# Tuning a minibinder against a Flavobacterium T9SS sorting signal protein

The target is a T9SS sorting signal type C domain-containing protein from Flavobacterium.

Target sequence: MCFISKKLKTDNFETETNRIFIFVNKKNIKIDAVKNSIKNISVFDILGRQIYQKNEIRSSKFSIENLPSQNQILLIKVTLDDGSITTQKIIF

Starting minibinder: SEKEIEIRLAEIMADITLAKLEYKDNKNNKKLAKKAKKEFRRYLRSFKKYLSLLSKKYGKEPRKFFRERLKEVAALD

Here is the predicted structure of the unmutated complex.
């Protein structure tokens, strides 16, 4: 891991133990919880409408594929198996 | 420009929605729920400021679209 988790201008707030990295590639969103196990992922639009849900992932990595519509702000809610919840804004 | 203000409004709307989700997700933690409610109110004020700016510079039609979106997000559950 060669990048630095710092106070970026993207509104992402992280600690070393609960860092969640989200990568966007065309219609795909990759989520990497590093050392933590992902329980659930939910995706919301800017109005709070849920457009994606995946439960019981039980892995540190997951990829959302072929999500429709690009060029919008999405909210990615990641629930870890320890019960912690992190929600991040992305530009998709 | 009008486009820049609209982008800003979309960003703020995302922040309002994020604060609402944090409020919902932390309803059992008064400290976190209070913090989320405070952020919700702050972003709501900022949204209204930019909406007023959009209306002042570019007329009522662009404002109408965002006013209706505001109604959808302006309440906590």

Every structure and outcome here is a model's prediction, plausible but not checked by experiment.

## Mutant 1

After A14F, T17I, D25Q and V73Q, the binder is predicted to hold the target far more loosely than the starting design, our first working design. The model cannot place it reliably.

In the original first helix, A14 nestles against target I46 and I73, T17 hydrogen-bonds to the backbone of target I46, and D25 forms a salt bridge with target K77. The swaps add bulk, remove a hydroxyl and erase a charge, any of which could hurt. V73, on helix 3, also gives up a greasy side chain beside target L47.

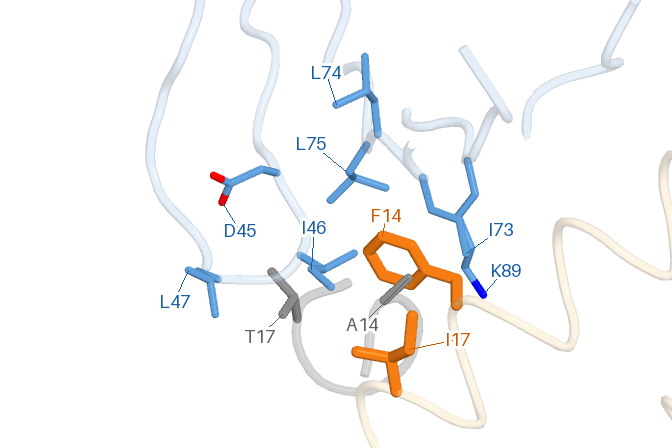
A14F and T17I near target I46, I73 and L75, with old side chains gray, new ones orange and target residues blue. Here and below, any dashes link polar atoms that lie close in one sampled model; some don't hold up in repeat predictions, and the text doesn't count them.

## Mutant 2

Here's the takeaway for E11V, L18A and E72R: predicted binding holds steady, and the working design stays.

V11 keeps the contact with target I73. Shrinking binder position 18 trades target T87 for L75, while R72 leans more fully on target L47. Binder A14 shifts from target I73 to K89, and L21 loses target L75. The gains and losses may simply cancel.

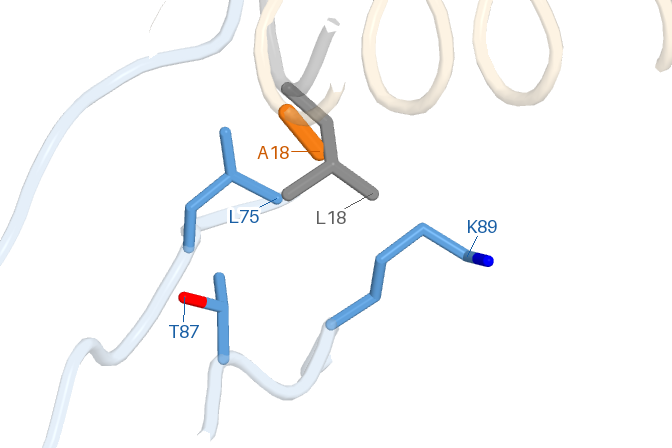
L18A beside target L75, T87 and K89.

## Mutant 3

Should A10Y, L18K and L21V be made, recognition of the target is expected to deteriorate sharply, with no dependable docking.

Binder L18 lay against target T87, and a lysine there would bring positive charge close to target K89. Valine may be too short to reach target F44 and L75 as L21 did. Y10 adds a large ring where alanine only grazed the target.

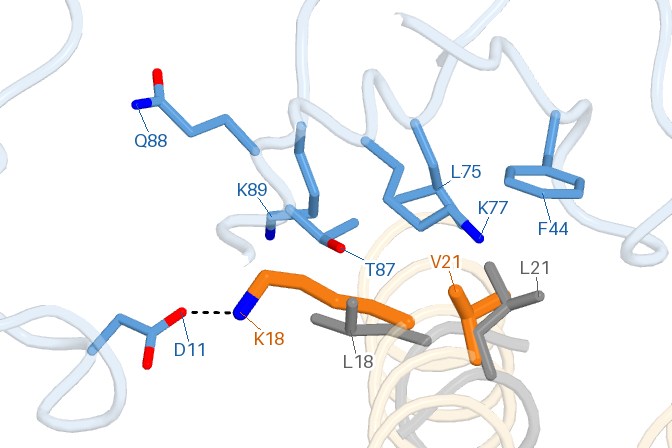
L18K and L21V with target F44, L75, T87 and K89.

## Mutant 4

For the A14E and R69M variant, binding probably deteriorates badly, and no convincing complex emerges.

Glutamate would push a charge between the target's greasy I46 and I73, where shedding water is costly. That seems a likelier problem than methionine, which could plausibly rest on target L47 as R69 did.

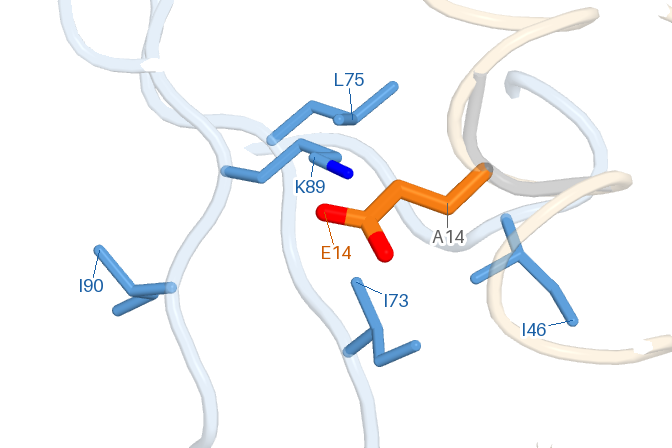
A14E, laid onto the earlier design's pose, near target I46, I73, L75 and K89.

## Mutant 5

A14V, D15N and T17A on the binder: predicted binding is far down against the working design, and the docking is uncertain.

Even valine is bulkier than A14, and its branched shape suits a helix less well. N15 cannot keep D15's salt bridge to target K89, and A17 cannot hydrogen-bond to the backbone of target I46. The three effects cannot be separated here.

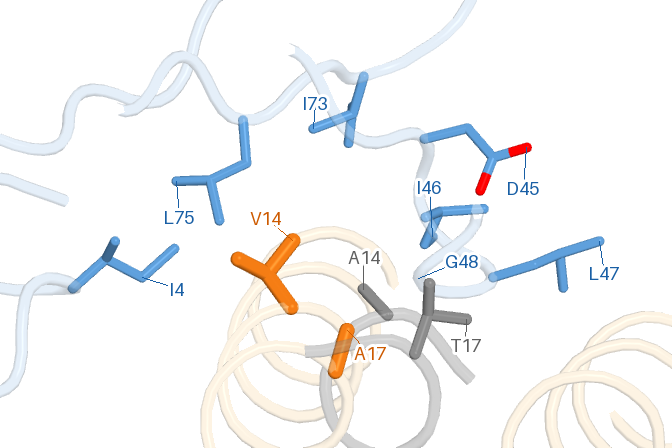
A14V and T17A around target I46, I73 and L75.

## Mutant 6

Bottom line on A10K, L21F, K38R and V73L: improved predicted binding. All four swaps enter the working design.

F21 retains leucine's contacts with target F44 and L75 and extends to T87, suggesting that a flat ring covers these strands well. K10 settles against target I46, which alanine hardly reached. R38, on helix 2, stays clear of the target, and L73 drops valine's contact with target L47. The added coverage at binder positions 10 and 21 may explain the gain.

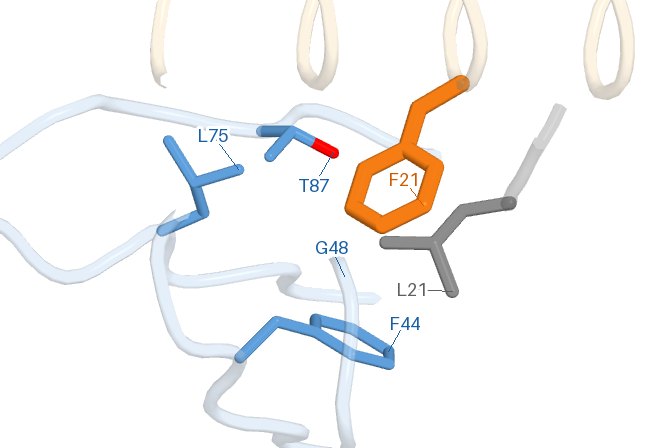
L21F among target F44, G48, L75 and T87.

## Mutant 7

After A14L, K31I, F65Y and R69Q, the modelled grip is much looser than the working design's.

L14 touches target I46, L75 and K89, but its neighbors pay. Binder K10 leaves target I46, D15 loses its salt bridge, and L18 slides from target T87 to L75. The larger side chain may be displacing the helix. Q69 still meets target L47, and binder positions 31 and 65 make no lasting contact before or after.

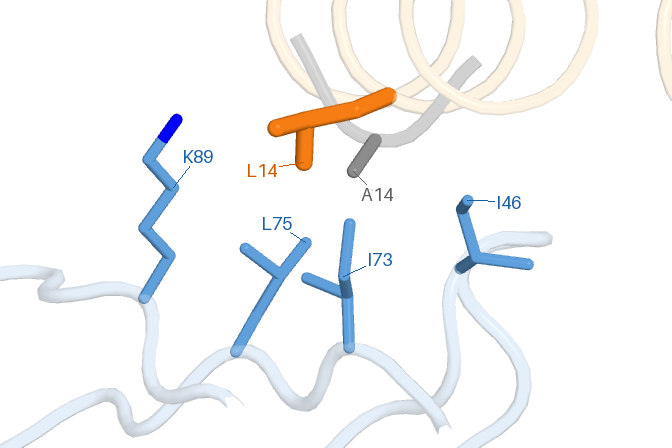
A14L with target I46, I73, L75 and K89.

## Mutant 8

The takeaway for A14D, D15E and E72I is that predicted binding deteriorates severely, leaving no trustworthy pose.

Aspartate, like glutamate earlier, would put both extra size and charge against target I46 and I73. E15 keeps the charge that paired with target K89 but changes its reach. Binder E72 had only brushed target L47, so position 14 is the stronger suspect.

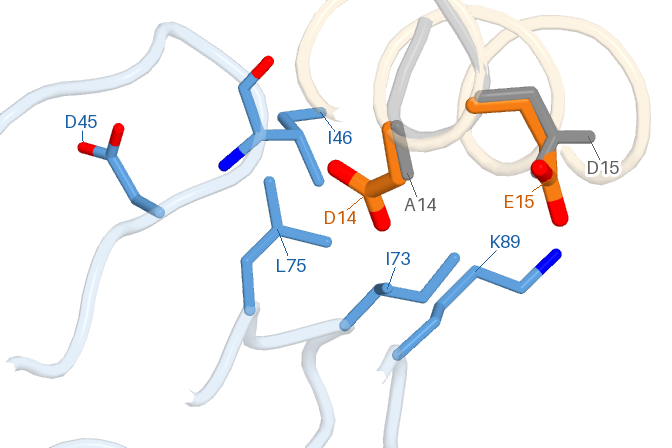
A14D and D15E, laid onto the earlier design's pose, near target I46, I73 and K89.

## Mutant 9

Should L18I and R69N be made, recognition is predicted to improve. Both swaps join the working design.

I18 contacts target L75 and K89 in place of T87, while the shorter N69 still reaches target L47. Binder F65 picks up target I46, although A14 loses target I73 and F21 loses target L75. This looks like a small reseating of the binder, and neither swap can take sole credit.

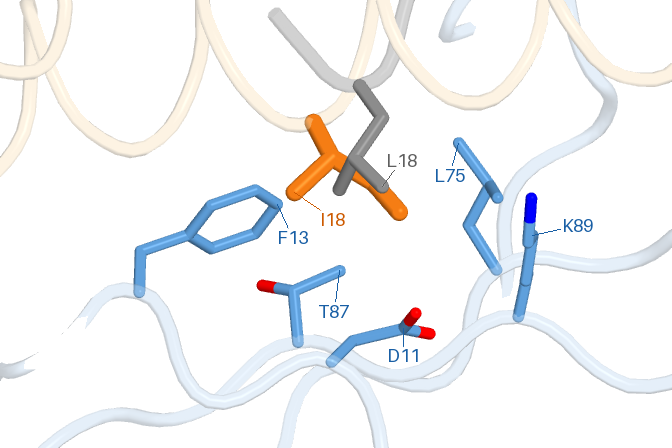
L18I beside target L75, T87 and K89.

## Mutant 10

For the E11N, F21Y and E39H variant, binding is predicted to fall steeply.

N11 meets target I73 and hydrogen-bonds to K89, both of which E11 only skimmed. Y21 keeps target F44 and hydrogen-bonds to the backbone of G48, but loses phenylalanine's packing with G48 and T87. H39 stays off the interface. The new bonds may not repay the cost of burying polar groups, though the contacts hardly explain so large a drop.

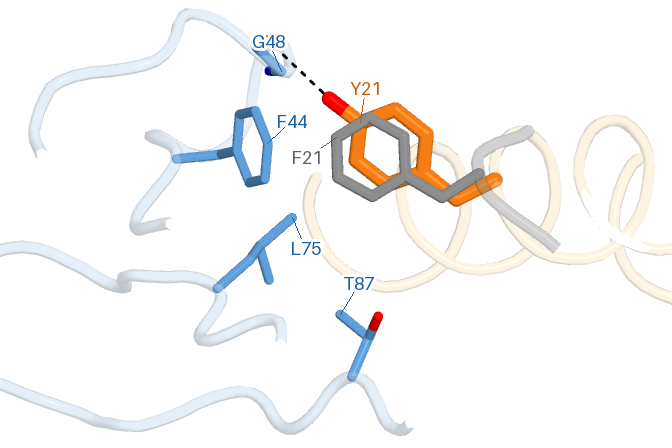
F21Y with target F44, G48, L75 and T87.

## Mutant 11

M13I, K48R and E68D on the binder: predicted binding is up, and all three are carried into the working design.

I13 holds target I46 but gives up methionine's contact with L47, while binder F21 gains target K77. Neither R48 nor D68 touches the target steadily. A stiffer side chain at position 13 might help seat the binder, but the contacts offer no clear explanation.

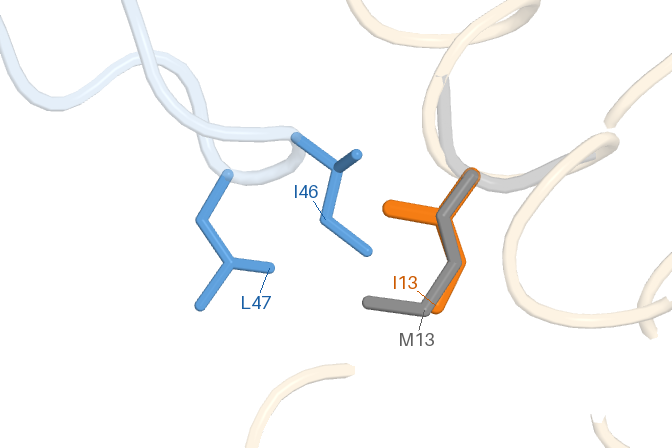
M13I next to target I46 and L47.

## Mutant 12

Bottom line on A14M and D25W: much poorer predicted binding, without a credible docked structure.

Methionine is flexible and greasy, yet probably still too large for A14's place against target I46. Tryptophan replaces a residue that both paired with target K77 and rested on I85, and it cannot supply the negative charge.

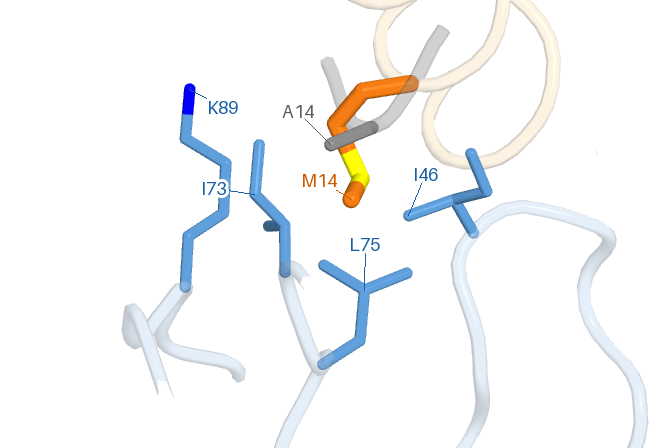
A14M near target I46, I73, L75 and K89.

## Mutant 13

After K10Y, A14L and I18N, the binder is expected to hold on far more weakly than the working design, and its placement becomes unreliable.

Binder K10 and A14 both lay against target I46, so two bulkier replacements may crowd that loop. N18 puts a polar amide where isoleucine covered target L75 and touched K89.

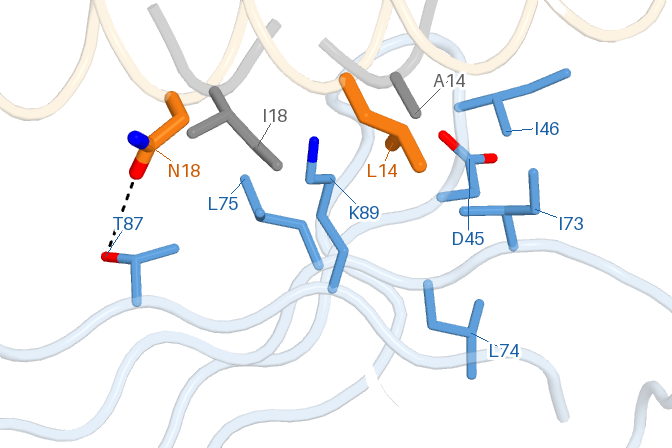
A14L and I18N with target I46, L75, T87 and K89.

## Mutant 14

Here's the takeaway for E11D, I13P and F21W: predicted binding deteriorates greatly.

Locally, things look fine. D11 keeps target I73 and adds a salt bridge to K89, P13 still touches target I46, and W21 adds target L75 to phenylalanine's partners. Binder A14 also gains target K89. However, binder K10 and T17 lose their packing against target I46, and D25 leaves target I85. Proline lacks the backbone NH a helix needs, so it may distort helix 1, or the larger ring may shift it.

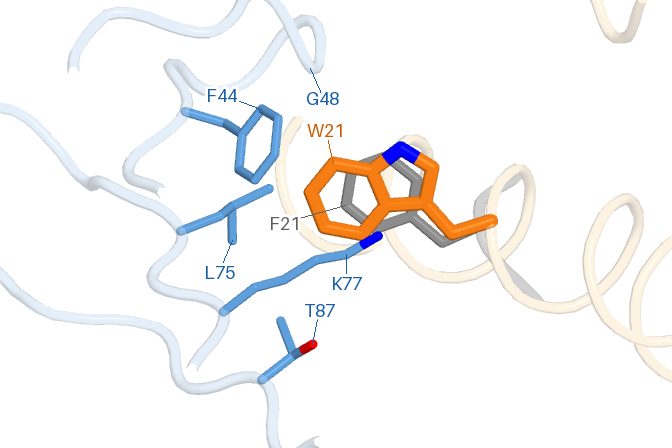
F21W, with the old binder laid onto the new pose, among target F44, L75, K77 and T87.

## Mutant 15

Should A14L, D15S, I18A and F21V be made, modelled recognition falls drastically, and no pose is convincing.

The swaps enlarge binder position 14, remove the salt bridge to target K89, and trim the side chains covering target L75, F44 and T87. A18 was tolerated in mutant 2, so the other swaps or the combination are more likely responsible.

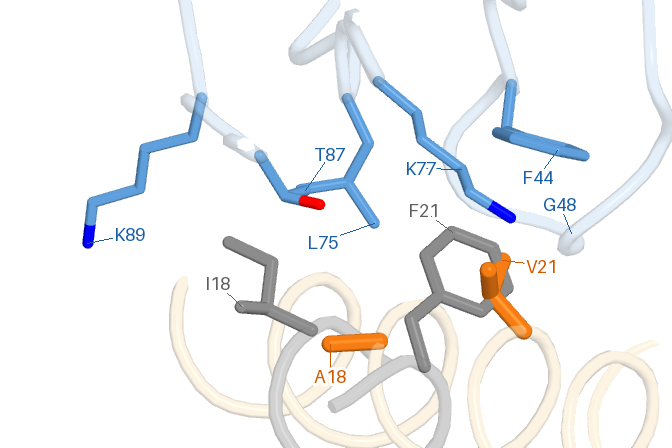
F21V and I18A facing target F44, L75, K77, T87 and K89.

## Mutant 16

For the F21R and D25S variant, binding probably deteriorates a great deal, and the model finds no settled arrangement.

Binder F21 and D25 both contacted target K77. Replacing the ring with a positive side chain while removing the acid could turn attraction into repulsion.

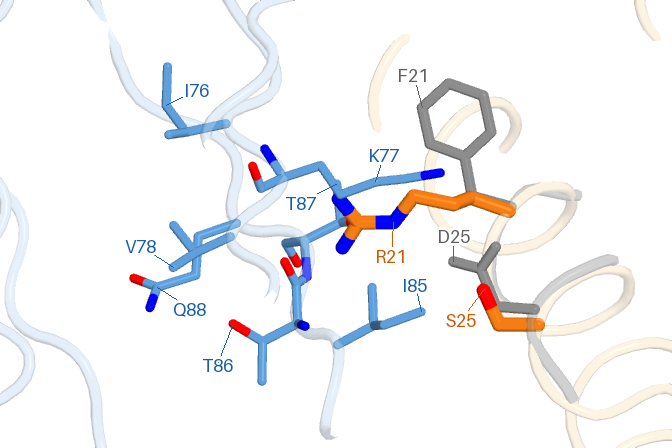
F21R and D25S, laid onto the earlier design's pose, near target K77, I85 and T87.

## Mutant 17

A14L, D15E and E72R on the binder: predicted binding is far below the working design's.

L14 sits against target I73 and L75 instead of I46, and E15 fails to pair with target K89. Binder K10, E11 and I18 lose target I46, I73 and K89 respectively. In return, F21 regains target L75 and R72 grazes target R49. As in mutant 7, leucine at 14 comes with a broken salt bridge, again suggesting a displaced helix.

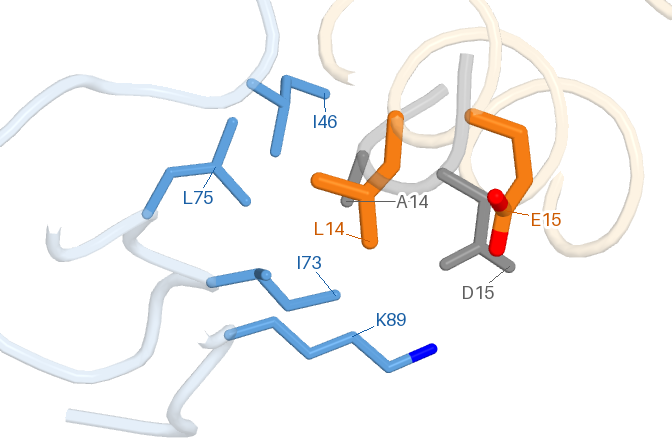
A14L and D15E with target I46, I73, L75 and K89.

## Mutant 18

Bottom line on K10M and A14W: far poorer predicted binding, with no reliable docking.

Both original residues touched target I46. Methionine resembles lysine's greasy stem and could plausibly do the same, so suspicion falls on tryptophan, the largest side chain, taking over alanine's small space.

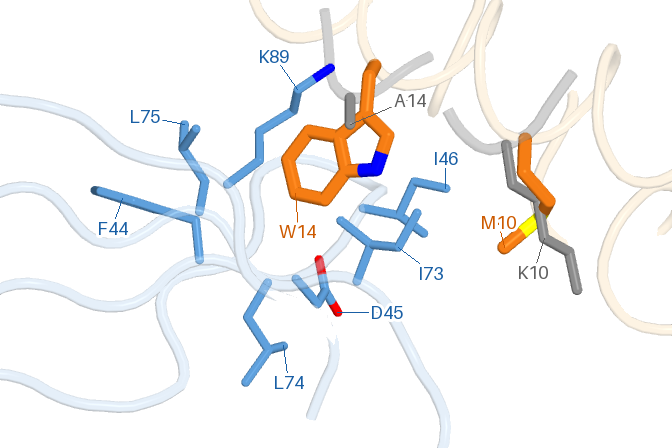
A14W and K10M around target I46, I73 and L75.

## Mutant 19

After I13L, D25E and L73I, the binder is predicted to hold on about as tightly as the working design, which stays in place.

E25 preserves both the salt bridge to target K77 and the contact with I85, so either acid appears to serve. L13 keeps target I46, and both it and binder I73 engage target L47. Binder F21 moves from target K77 to G48, while N69 and E72 gain a hydrogen bond and a salt bridge, respectively, to target R49. These additions bring no clear benefit.

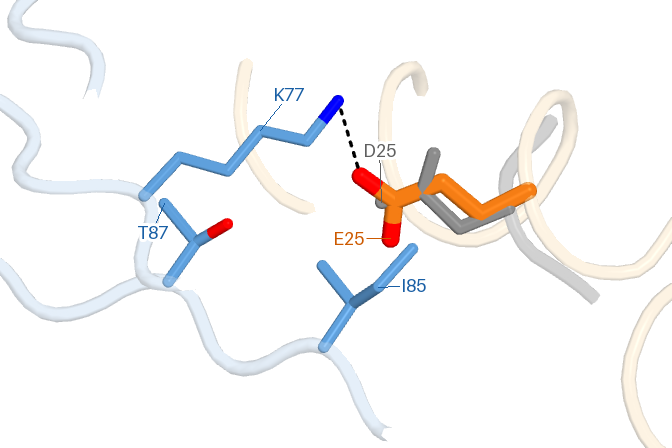
D25E beside target K77, I85 and T87.

## What the target wants

The best design overall is mutant 11, predicted to bind far better than the start and with a confidently modelled interface. It carries A10K, M13I, L18I, L21F, K38R, K48R, E68D, R69N and V73L.

Final sequence: SEKEIEIRLKEIIADITIAKFEYKDNKNNKKLAKKAKREFRRYLRSFRKYLSLLSKKYGKEPRKFFRDNLKELAALD

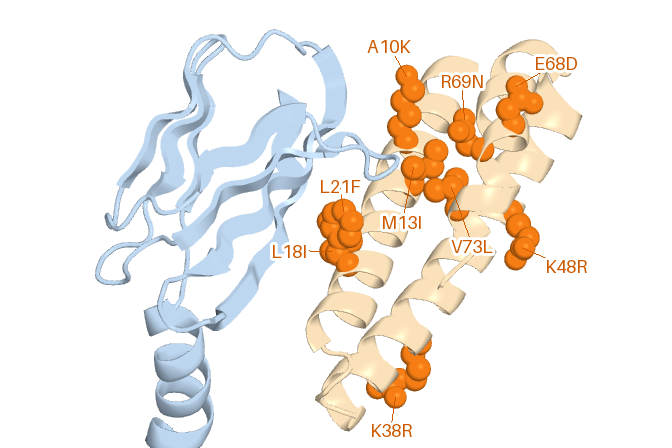
The final complex, with the target pale blue, the binder pale orange and side chains that differ from the start as orange spheres.

The predictions favor an interface carried by binder helix 1, with K10, I13, A14 and T17 gathered around the target's I46 loop. Keep alanine at 14: every mutant with something larger there fared far worse, although each had other swaps too. Threonine at 17 supplies a hydrogen bond to the target backbone, and position 13 accepts isoleucine, leucine or methionine.

Over the target's strands, the predictions favor nonpolar side chains, with isoleucine at 18 against target L75 and phenylalanine at 21 against target F44 and T87. Acids complete the face: D15 for target K89, and aspartate or glutamate at 25 for target K77. Helix 3 is more forgiving, with F65 and N69 resting on target L47.

The modelled results argue against bulk or charge at 14, polar or positive residues at 18 and 21, proline within helix 1, and removing either acid. Extra contacts offer little when they come at the expense of the fit around target I46.